The target is a DUF6894 family protein from Bradyrhizobium.

Target sequence: MARFYFHKHQDGKQIEDHKGRSFPDEQAACRHAFRAVAAIIGRIGRSDEQAGTYVGIEVHDGERTRCIVRAFIVVEHPRN

Starting antibody Fv, with heavy (HC) and light (LC) chains each numbered sequentially: VH: EVQLVESGGGLVQPGGSLRLSCAASGYSISDGYVNWVRQAPGKGLEWVGRIKPIFDFTQYSGKFKGRFTISADTSKNTAYLQMNSLRAEDTAVYYCAREIPSGARGLDVWGQGTLVTVSS VL: DIQMTQSPSSLSASVGDRVTITCRSSQSLLDSDGFYLLEWYQQKPGKAPKLLIYKASTLQSGVPSRFSGSGSGTDFTLTISSLQPEDFATYYCFQTLSTPYTFGQGTKVEIK

Here is the predicted structure of the unmutated complex.
Amino acid sequence: MARFYFHKHQDGKQIEDHKGRSFPDEQAACRHAFRAVAAIIGRIGRSDEQAGTYVGIEVHDGERTRCIVRAFIVVEHPRN
Amino acid sequence: EVQLVESGGGLVQPGGSLRLSCAASGYSISDGYVNWVRQAPGKGLEWVGRIKPIFDFTQYSGKFKGRFTISADTSKNTAYLQMNSLRAEDTAVYYCAREIPSGARGLDVWGQGTLVTVSS
Amino acid sequence: DIQMTQSPSSLSASVGDRVTITCRSSQSLLDSDGFYLLEWYQQKPGKAPKLLIYKASTLQSGVPSRFSGSGSGTDFTLTISSLQPEDFATYYCFQTLSTPYTFGQGTKVEIK
Repeated sequence: MARFYFHKHQDGKQIEDHKGRSFPDEQAACRHAFRAVAAIIGRIGRSDEQAGTYVGIEVHDGERTRCIVRAFIVVEHPRN
Repeated sequence: EVQLVESGGGLVQPGGSLRLSCAASGYSISDGYVNWVRQAPGKGLEWVGRIKPIFDFTQYSGKFKGRFTISADTSKNTAYLQMNSLRAEDTAVYYCAREIPSGARGLDVWGQGTLVTVSS
Repeated sequence: DIQMTQSPSSLSASVGDRVTITCRSSQSLLDSDGFYLLEWYQQKPGKAPKLLIYKASTLQSGVPSRFSGSGSGTDFTLTISSLQPEDFATYYCFQTLSTPYTFGQGTKVEIK
């Protein structure tokens, strides 16, 4: 078991995880971050009327970044 | 051994520009925040701003009104402070400092500082 | 902006004295995870600051145990239990709850 920290960056806001959470390994922590980003994106898609949004989660082990999960939505309107 | 070394200080005229560098060794700056802190001669410490290179996320003291820009080049493991439209009151020793990588906020490693003098 | 006020601005003390420096913030420094985001730094003339205490009461690695931090809400204290010759310096508190991050004005500790 190892402790990982999940630092979130969303639309210009940075929310640091000072507490952390234990996982068996880096791969398990990164899967958790992936699910978290997907959930955030799903909530935005149901209620967001604005074009473009960005969500990132950095998985950190206390010394270095182990993985980053990012997602963003862009609404493009074709024109002539 | 974790080290930070500032460079690029010197004498500059009012209205001039200067870029300071903060070269890191013993760790990757992609792993957390790098802060800039300054100290005018005989005065206290003043926070300038910080960068989290992994997200290219910056925050600044509003005192500088966009005259200062913090950036990083992770391939060189170096953070930068670009200072434009310099004024006499910007005369200070400029430090870079690392936040504890776990996000605990403490500035646990500091450079030795580089002096910027803004004078006619 | 969060303003930080230190007291006293300076003090004179002898080796072996117990020294107390206080820091008051204009608003609570409690974060959402239950930590007070308050730090203490030591600075000697011509040198960079050195981290002593973070999260109000956590001693940084390599810092002598005669240093301790305490407090909550808006009121924080740095204590040096038995002052040593190398402890004559200026001490700063620093808040990192909300930007712009702000230092106290400093407390100079001098030899009596």

All structures and outcomes here are computed rather than measured, and real binding may differ.

## Mutant 1

Would the LC S32D mutant bind the target less well than the starting design? No, it is predicted to bind about as well. The change adds a negative charge to CDR-L1, but neither version can be placed reliably on the target, so there are no contacts to compare. The starting design remains the incumbent, the best so far.

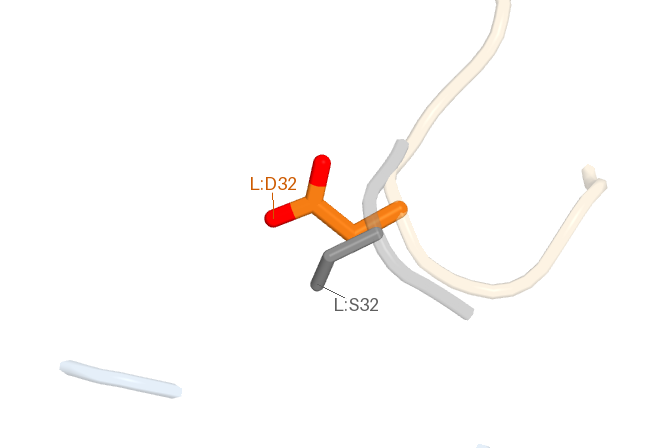
LC S32D, with the old side chain gray and the new one orange; target residues, blue in close-ups, are too distant to appear. Each close-up shows one of several predicted models, with close polar atoms joined by dashes; the text counts only contacts that most of the models share.

## Mutant 2

Is binding impaired by HC I54S + LC L37Y? Yes, predicted binding is impaired, and both changes are dropped. CDR-H2 trades a hydrophobic side chain for a small polar one, while CDR-L1 gains an aromatic ring. With the docking uncertain before and after, contacts cannot explain the decline.

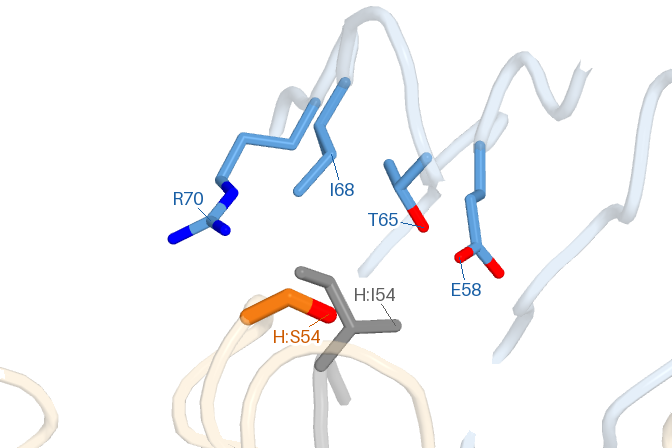
HC I54S with target Glu58, Thr65, Ile68 and Arg70.

## Mutant 3

Is HC F55W + A104G deleterious to binding? No; it is predicted to be advantageous, and this mutant becomes the incumbent. The antibody now settles into a defined position. HC Trp55, in CDR-H2, lies against target His9, Tyr54, Gly56, Ile68 and Arg70 and hydrogen-bonds to Gln14. A broad ring plausibly suits this strand surface, where glycine leaves room. HC Gly104, in CDR-H3, only grazes target His18 but may let its loop bend more freely. Either change could be responsible.

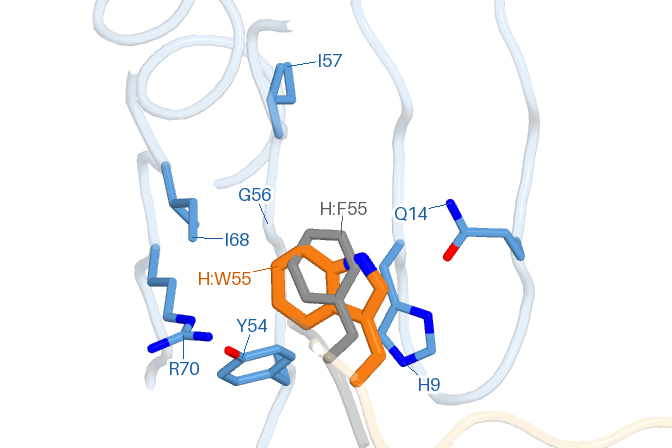
HC F55W with target His9, Gln14, Tyr54, Gly56, Ile68 and Arg70.

## Mutant 4

What's the verdict on HC Y33H + HC R105Q + LC D33K? Neutral: predicted binding is unchanged, and the incumbent stays. HC His33 keeps the tyrosine's hydrogen bond to target Glu16 and adds one to Gln14. HC Gln105 gives up the arginine's salt bridge to target Glu16. LC Lys33 loses the aspartate's bonds to the backbone of target His18 and Lys19, but also ends a like-charge encounter with Asp17. Gains and losses may cancel.

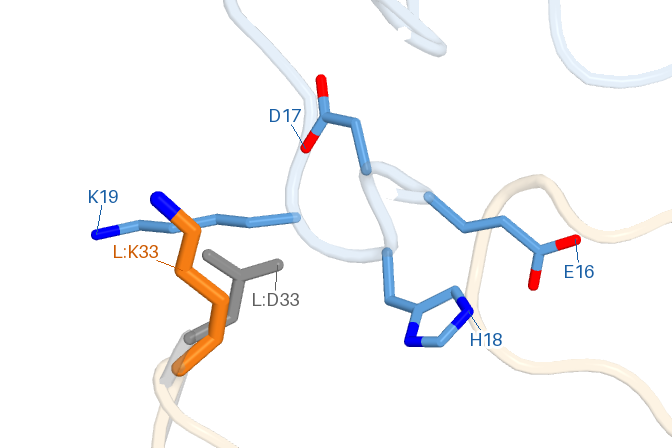
LC D33K with target Glu16, Asp17, His18 and Lys19.

## Mutant 5

Does HC K52H + W55F confer improved recognition of the target? No, modelled recognition worsens sharply, and the pair is discarded. In the incumbent, HC Lys52 rests against target Gln14 and forms a salt bridge with Glu58; the mutant has no dependable placement. Histidine, shorter and mostly uncharged, probably cannot sustain that bridge, although the smaller ring at HC position 55 may contribute.

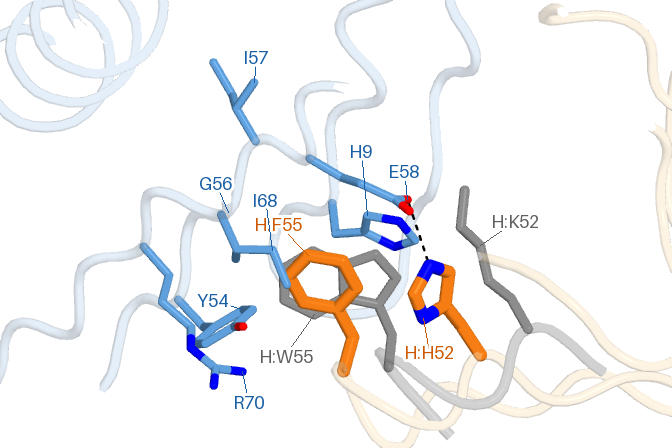
HC K52H + W55F with target His9, Tyr54, Gly56, Glu58, Ile68 and Arg70.

## Mutant 6

Would the LC T99D mutant bind less well than the incumbent? No, it is expected to bind about as well, and the change is not kept. Neither threonine nor aspartate at this CDR-L3 position makes lasting contact with the target, which probably explains the indifference.

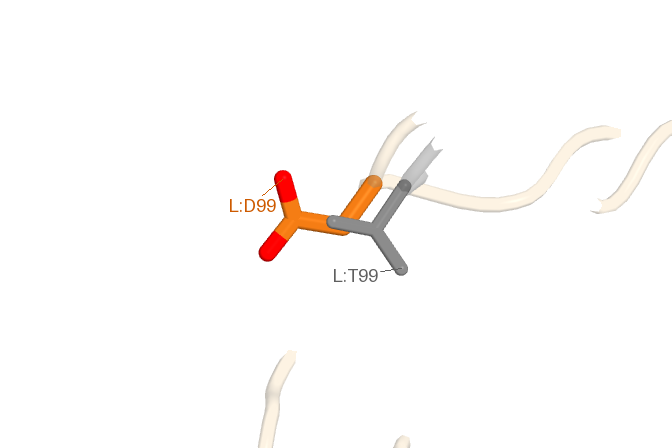
LC T99D, with no target residue near enough to draw.

## Mutant 7

Is binding impaired by HC K52L + LC F35Q? Yes, the prediction is severe impairment, so the incumbent stands. Leucine cannot form the lysine's salt bridge to target Glu58, and glutamine removes the CDR-L1 ring that lay against target His18 and Lys19. The complex again loses its defined arrangement. Both replacements of HC Lys52 fare badly, suggesting that its charge matters, though neither is tested alone.

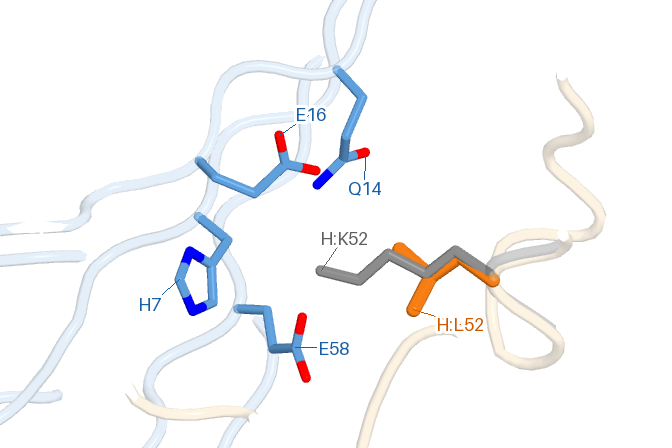
HC K52L, overlaid on the earlier design's pose, with target His7, Gln14, Glu16 and Glu58.

## Mutant 8

Is HC R105S deleterious to binding? No; it is predicted to be highly advantageous, giving a new incumbent. HC Arg105, in CDR-H3, had a salt bridge to target Glu16 and leaned on His18, whereas serine makes no persistent contact.

The benefit seems to arise elsewhere. Target Glu16 now pairs with HC Lys52 and touches HC Pro101, and HC Trp55 hydrogen-bonds to target Glu58, although CDR-H3 gives up contacts at target His60 and Gly62. A salt bridge can apparently cost more than it gives if it keeps a better partner away.

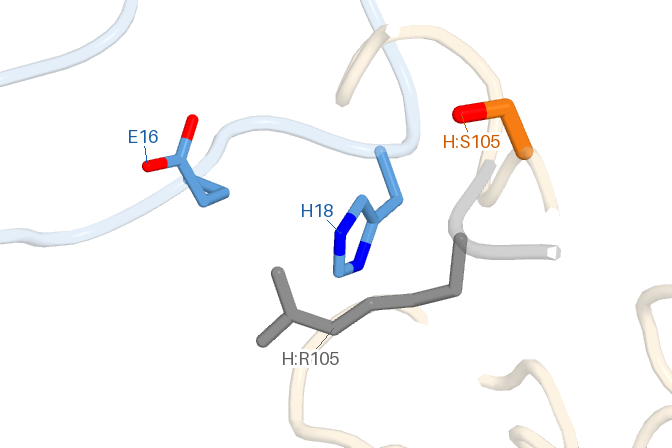
HC R105S with target Glu16 and His18.

## Mutant 9

What's the verdict on HC D31T? Unfavourable, with much weaker predicted binding, so the aspartate stays. HC Asp31, in CDR-H1, bonds through its backbone to target His60, lies against Arg64 and hydrogen-bonds to the backbone of Thr65. Threonine instead engages target Glu58 and Thr65, while the bonds from HC Trp55 to target Glu58 and from HC Ser102 to target His7 disappear. An acidic residue beside target Arg64 may help align the wider interface.

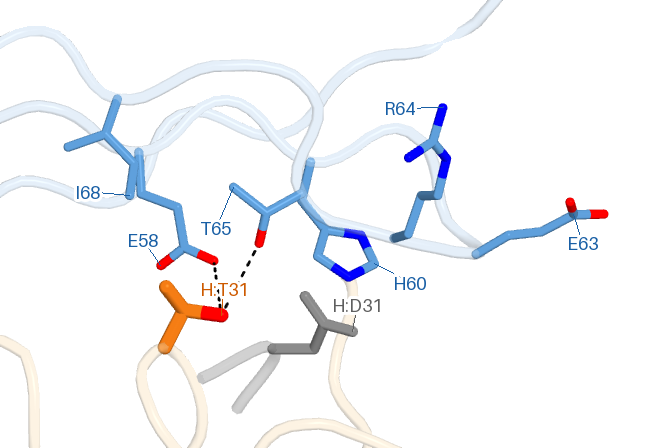
HC D31T with target Glu58, His60, Arg64 and Thr65.

## Mutant 10

Does HC S28T + HC S105R + LC T99S confer improved recognition? No, computed recognition worsens greatly, and none of the changes is kept. HC position 28 and LC position 99 have no stable target contact in either form. The restored HC Arg105 reclaims target Glu16 and His18, and both HC Lys52 and HC Pro101 lose hold of that glutamate. This reversal of mutant 8 makes arginine the likeliest cause.

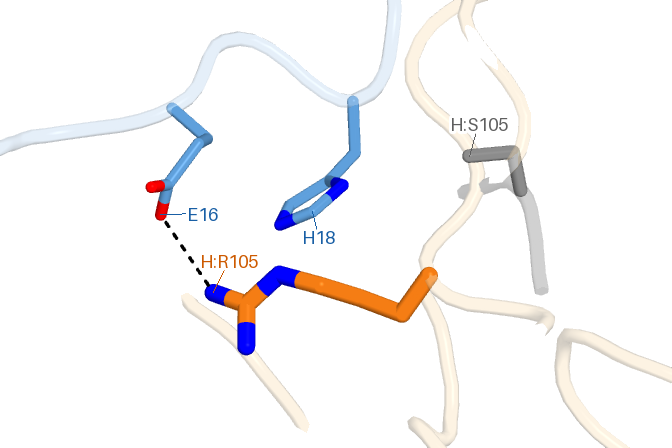
HC S105R with target Glu16 and His18.

## Mutant 11

Would the HC G32A + W55F + S105R mutant bind less well than the incumbent? Yes, far less well in the prediction, and it is set aside. HC Ala32 makes no lasting contact, and HC Phe55 covers the tryptophan's patch without its hydrogen bond to target Glu58. HC Arg105, now joined by HC Arg50, pairs with target Glu16. The displacement of HC Lys52 from that glutamate is again the leading suspect.

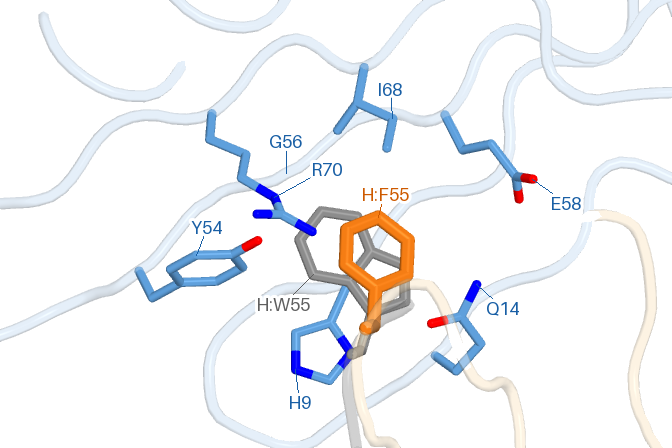
HC W55F with target His9, Tyr54, Gly56, Glu58, Ile68 and Arg70.

## Mutant 12

Is binding impaired by HC P101V + HC S105R + LC S32D? Not at all; predicted binding is enhanced, and all three changes pass into the new incumbent. This time HC Arg105 hydrogen-bonds to the backbone of target Gly62, leaving target Glu16 paired with HC Lys52. HC Val101 touches that glutamate as proline did, and HC Gly103 gains a backbone-to-backbone bond with target His18, though HC Trp55 loses its bond to target Glu58.

Removing the rigid proline may let CDR-H3 redirect the arginine. LC Asp32 has no stable contact and was neutral earlier, but the individual contributions are not separated here.

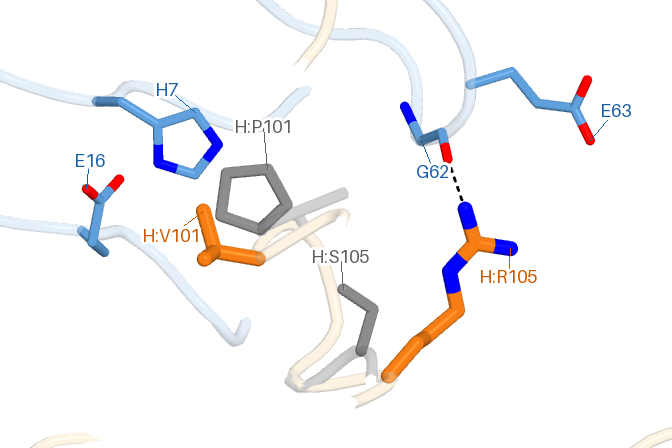
HC P101V + S105R with target His7, Glu16, Gly62 and Glu63.

## Mutant 13

Is HC W55F + LC Y36N deleterious to binding? No, it is predicted to be neutral, and the incumbent holds. HC Phe55 covers most of the same surface, exchanging target Arg70 for Glu58. LC position 36 stays out of regular contact, yet LC Asp33 loses its bonds to the backbone of target His18 and Lys19. New backbone bonds from HC Ser30 to target Thr65 and HC Ile54 to target Arg70 may compensate.

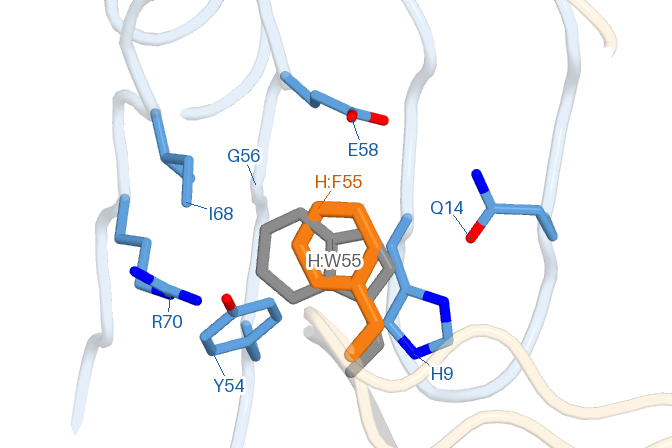
HC W55F with target His9, Tyr54, Gly56, Glu58, Ile68 and Arg70.

## Mutant 14

What's the verdict on HC S28T + HC W55F + LC Y36N? Neutral: expected binding is unchanged, and so is the incumbent. HC Thr28 and LC Asn36 find no regular partner. HC Phe55 keeps target His9 and Gly56 but leaves Tyr54, Ile68 and Arg70 for Gln14 and Glu58. LC Asp33 again loses its hydrogen bonds, perhaps offset by new contacts from HC Asp31 and HC Ile54 to target Thr65.

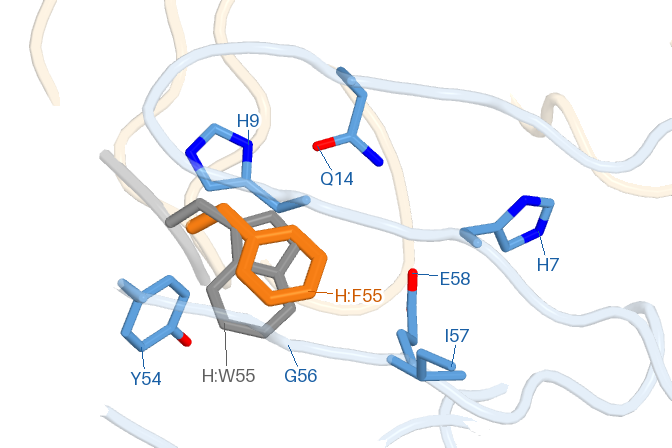
HC W55F with target His9, Gln14, Tyr54, Gly56 and Glu58.

## Mutant 15

Does HC S28T + W55F confer improved recognition? No; modelled recognition is unaffected, and the pair is not adopted. HC Thr28 remains off the interface, while HC Phe55 sits against target His9, Gln14, Gly56, Glu58 and Ile68, so either aromatic ring seems adequate in this background. LC Asp33 keeps its bonds, suggesting that LC Y36N caused their loss in the previous two mutants.

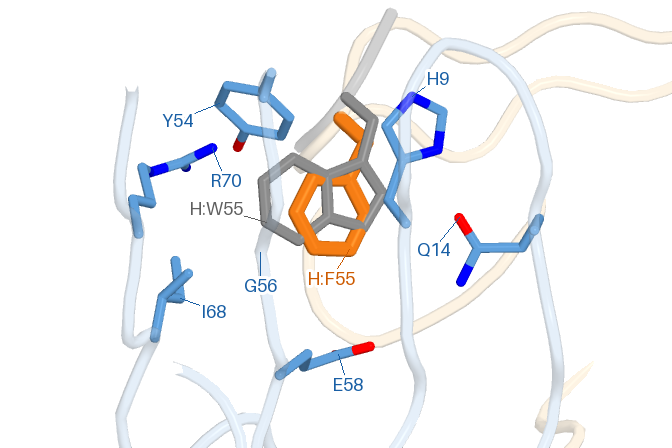
HC W55F with target His9, Gln14, Gly56, Glu58 and Ile68.

## The design and its target

The best design overall is mutant 12, predicted to bind far better than the start, with a confidently modelled interface. It carries HC F55W + HC P101V + HC A104G + LC S32D, with HC position 105 back at its original arginine.

Final sequence: VH: EVQLVESGGGLVQPGGSLRLSCAASGYSISDGYVNWVRQAPGKGLEWVGRIKPIWDFTQYSGKFKGRFTISADTSKNTAYLQMNSLRAEDTAVYYCAREIVSGGRGLDVWGQGTLVTVSS VL: DIQMTQSPSSLSASVGDRVTITCRSSQSLLDDDGFYLLEWYQQKPGKAPKLLIYKASTLQSGVPSRFSGSGSGTDFTLTISSLQPEDFATYYCFQTLSTPYTFGQGTKVEIK

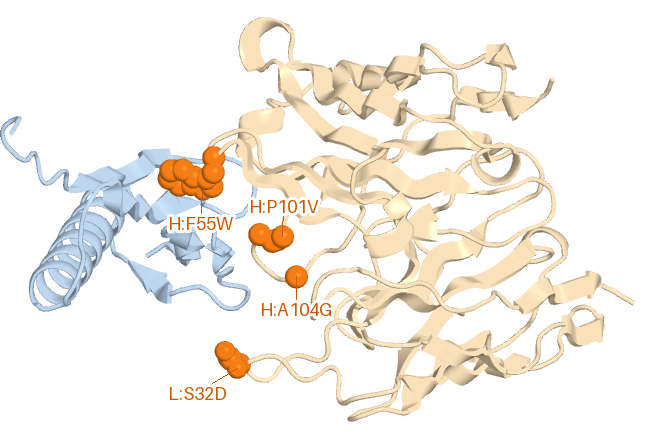
The final complex, with the target pale blue, the binder pale orange and side chains that differ from the start as orange spheres.

The predictions favour a positively charged lysine at HC position 52, bridging target Glu16 and Glu58, and an aspartate at HC position 31, beside target His60, Arg64 and Thr65. HC position 55 suits an aromatic ring over target His9 and Gly56, with phenylalanine matching tryptophan in the final background.

In CDR-H3, they favour the combination of HC Val101, Gly104 and Arg105, with HC Ser102 bonding to target His7 and His60 and HC Gly103 meeting the backbone of target His18. HC Tyr33 adds a hydrogen bond to target Glu16, while LC Asp31, Asp33, Phe35 and Leu37 supply hydrogen bonds and hydrophobic cover around target His18 and Lys19.

The predictions argue against threonine at HC position 31 and, less directly, against replacing HC Lys52. They also disfavour an arginine at HC position 105 wherever the loop steers it onto target Glu16, which appears best left to HC Lys52.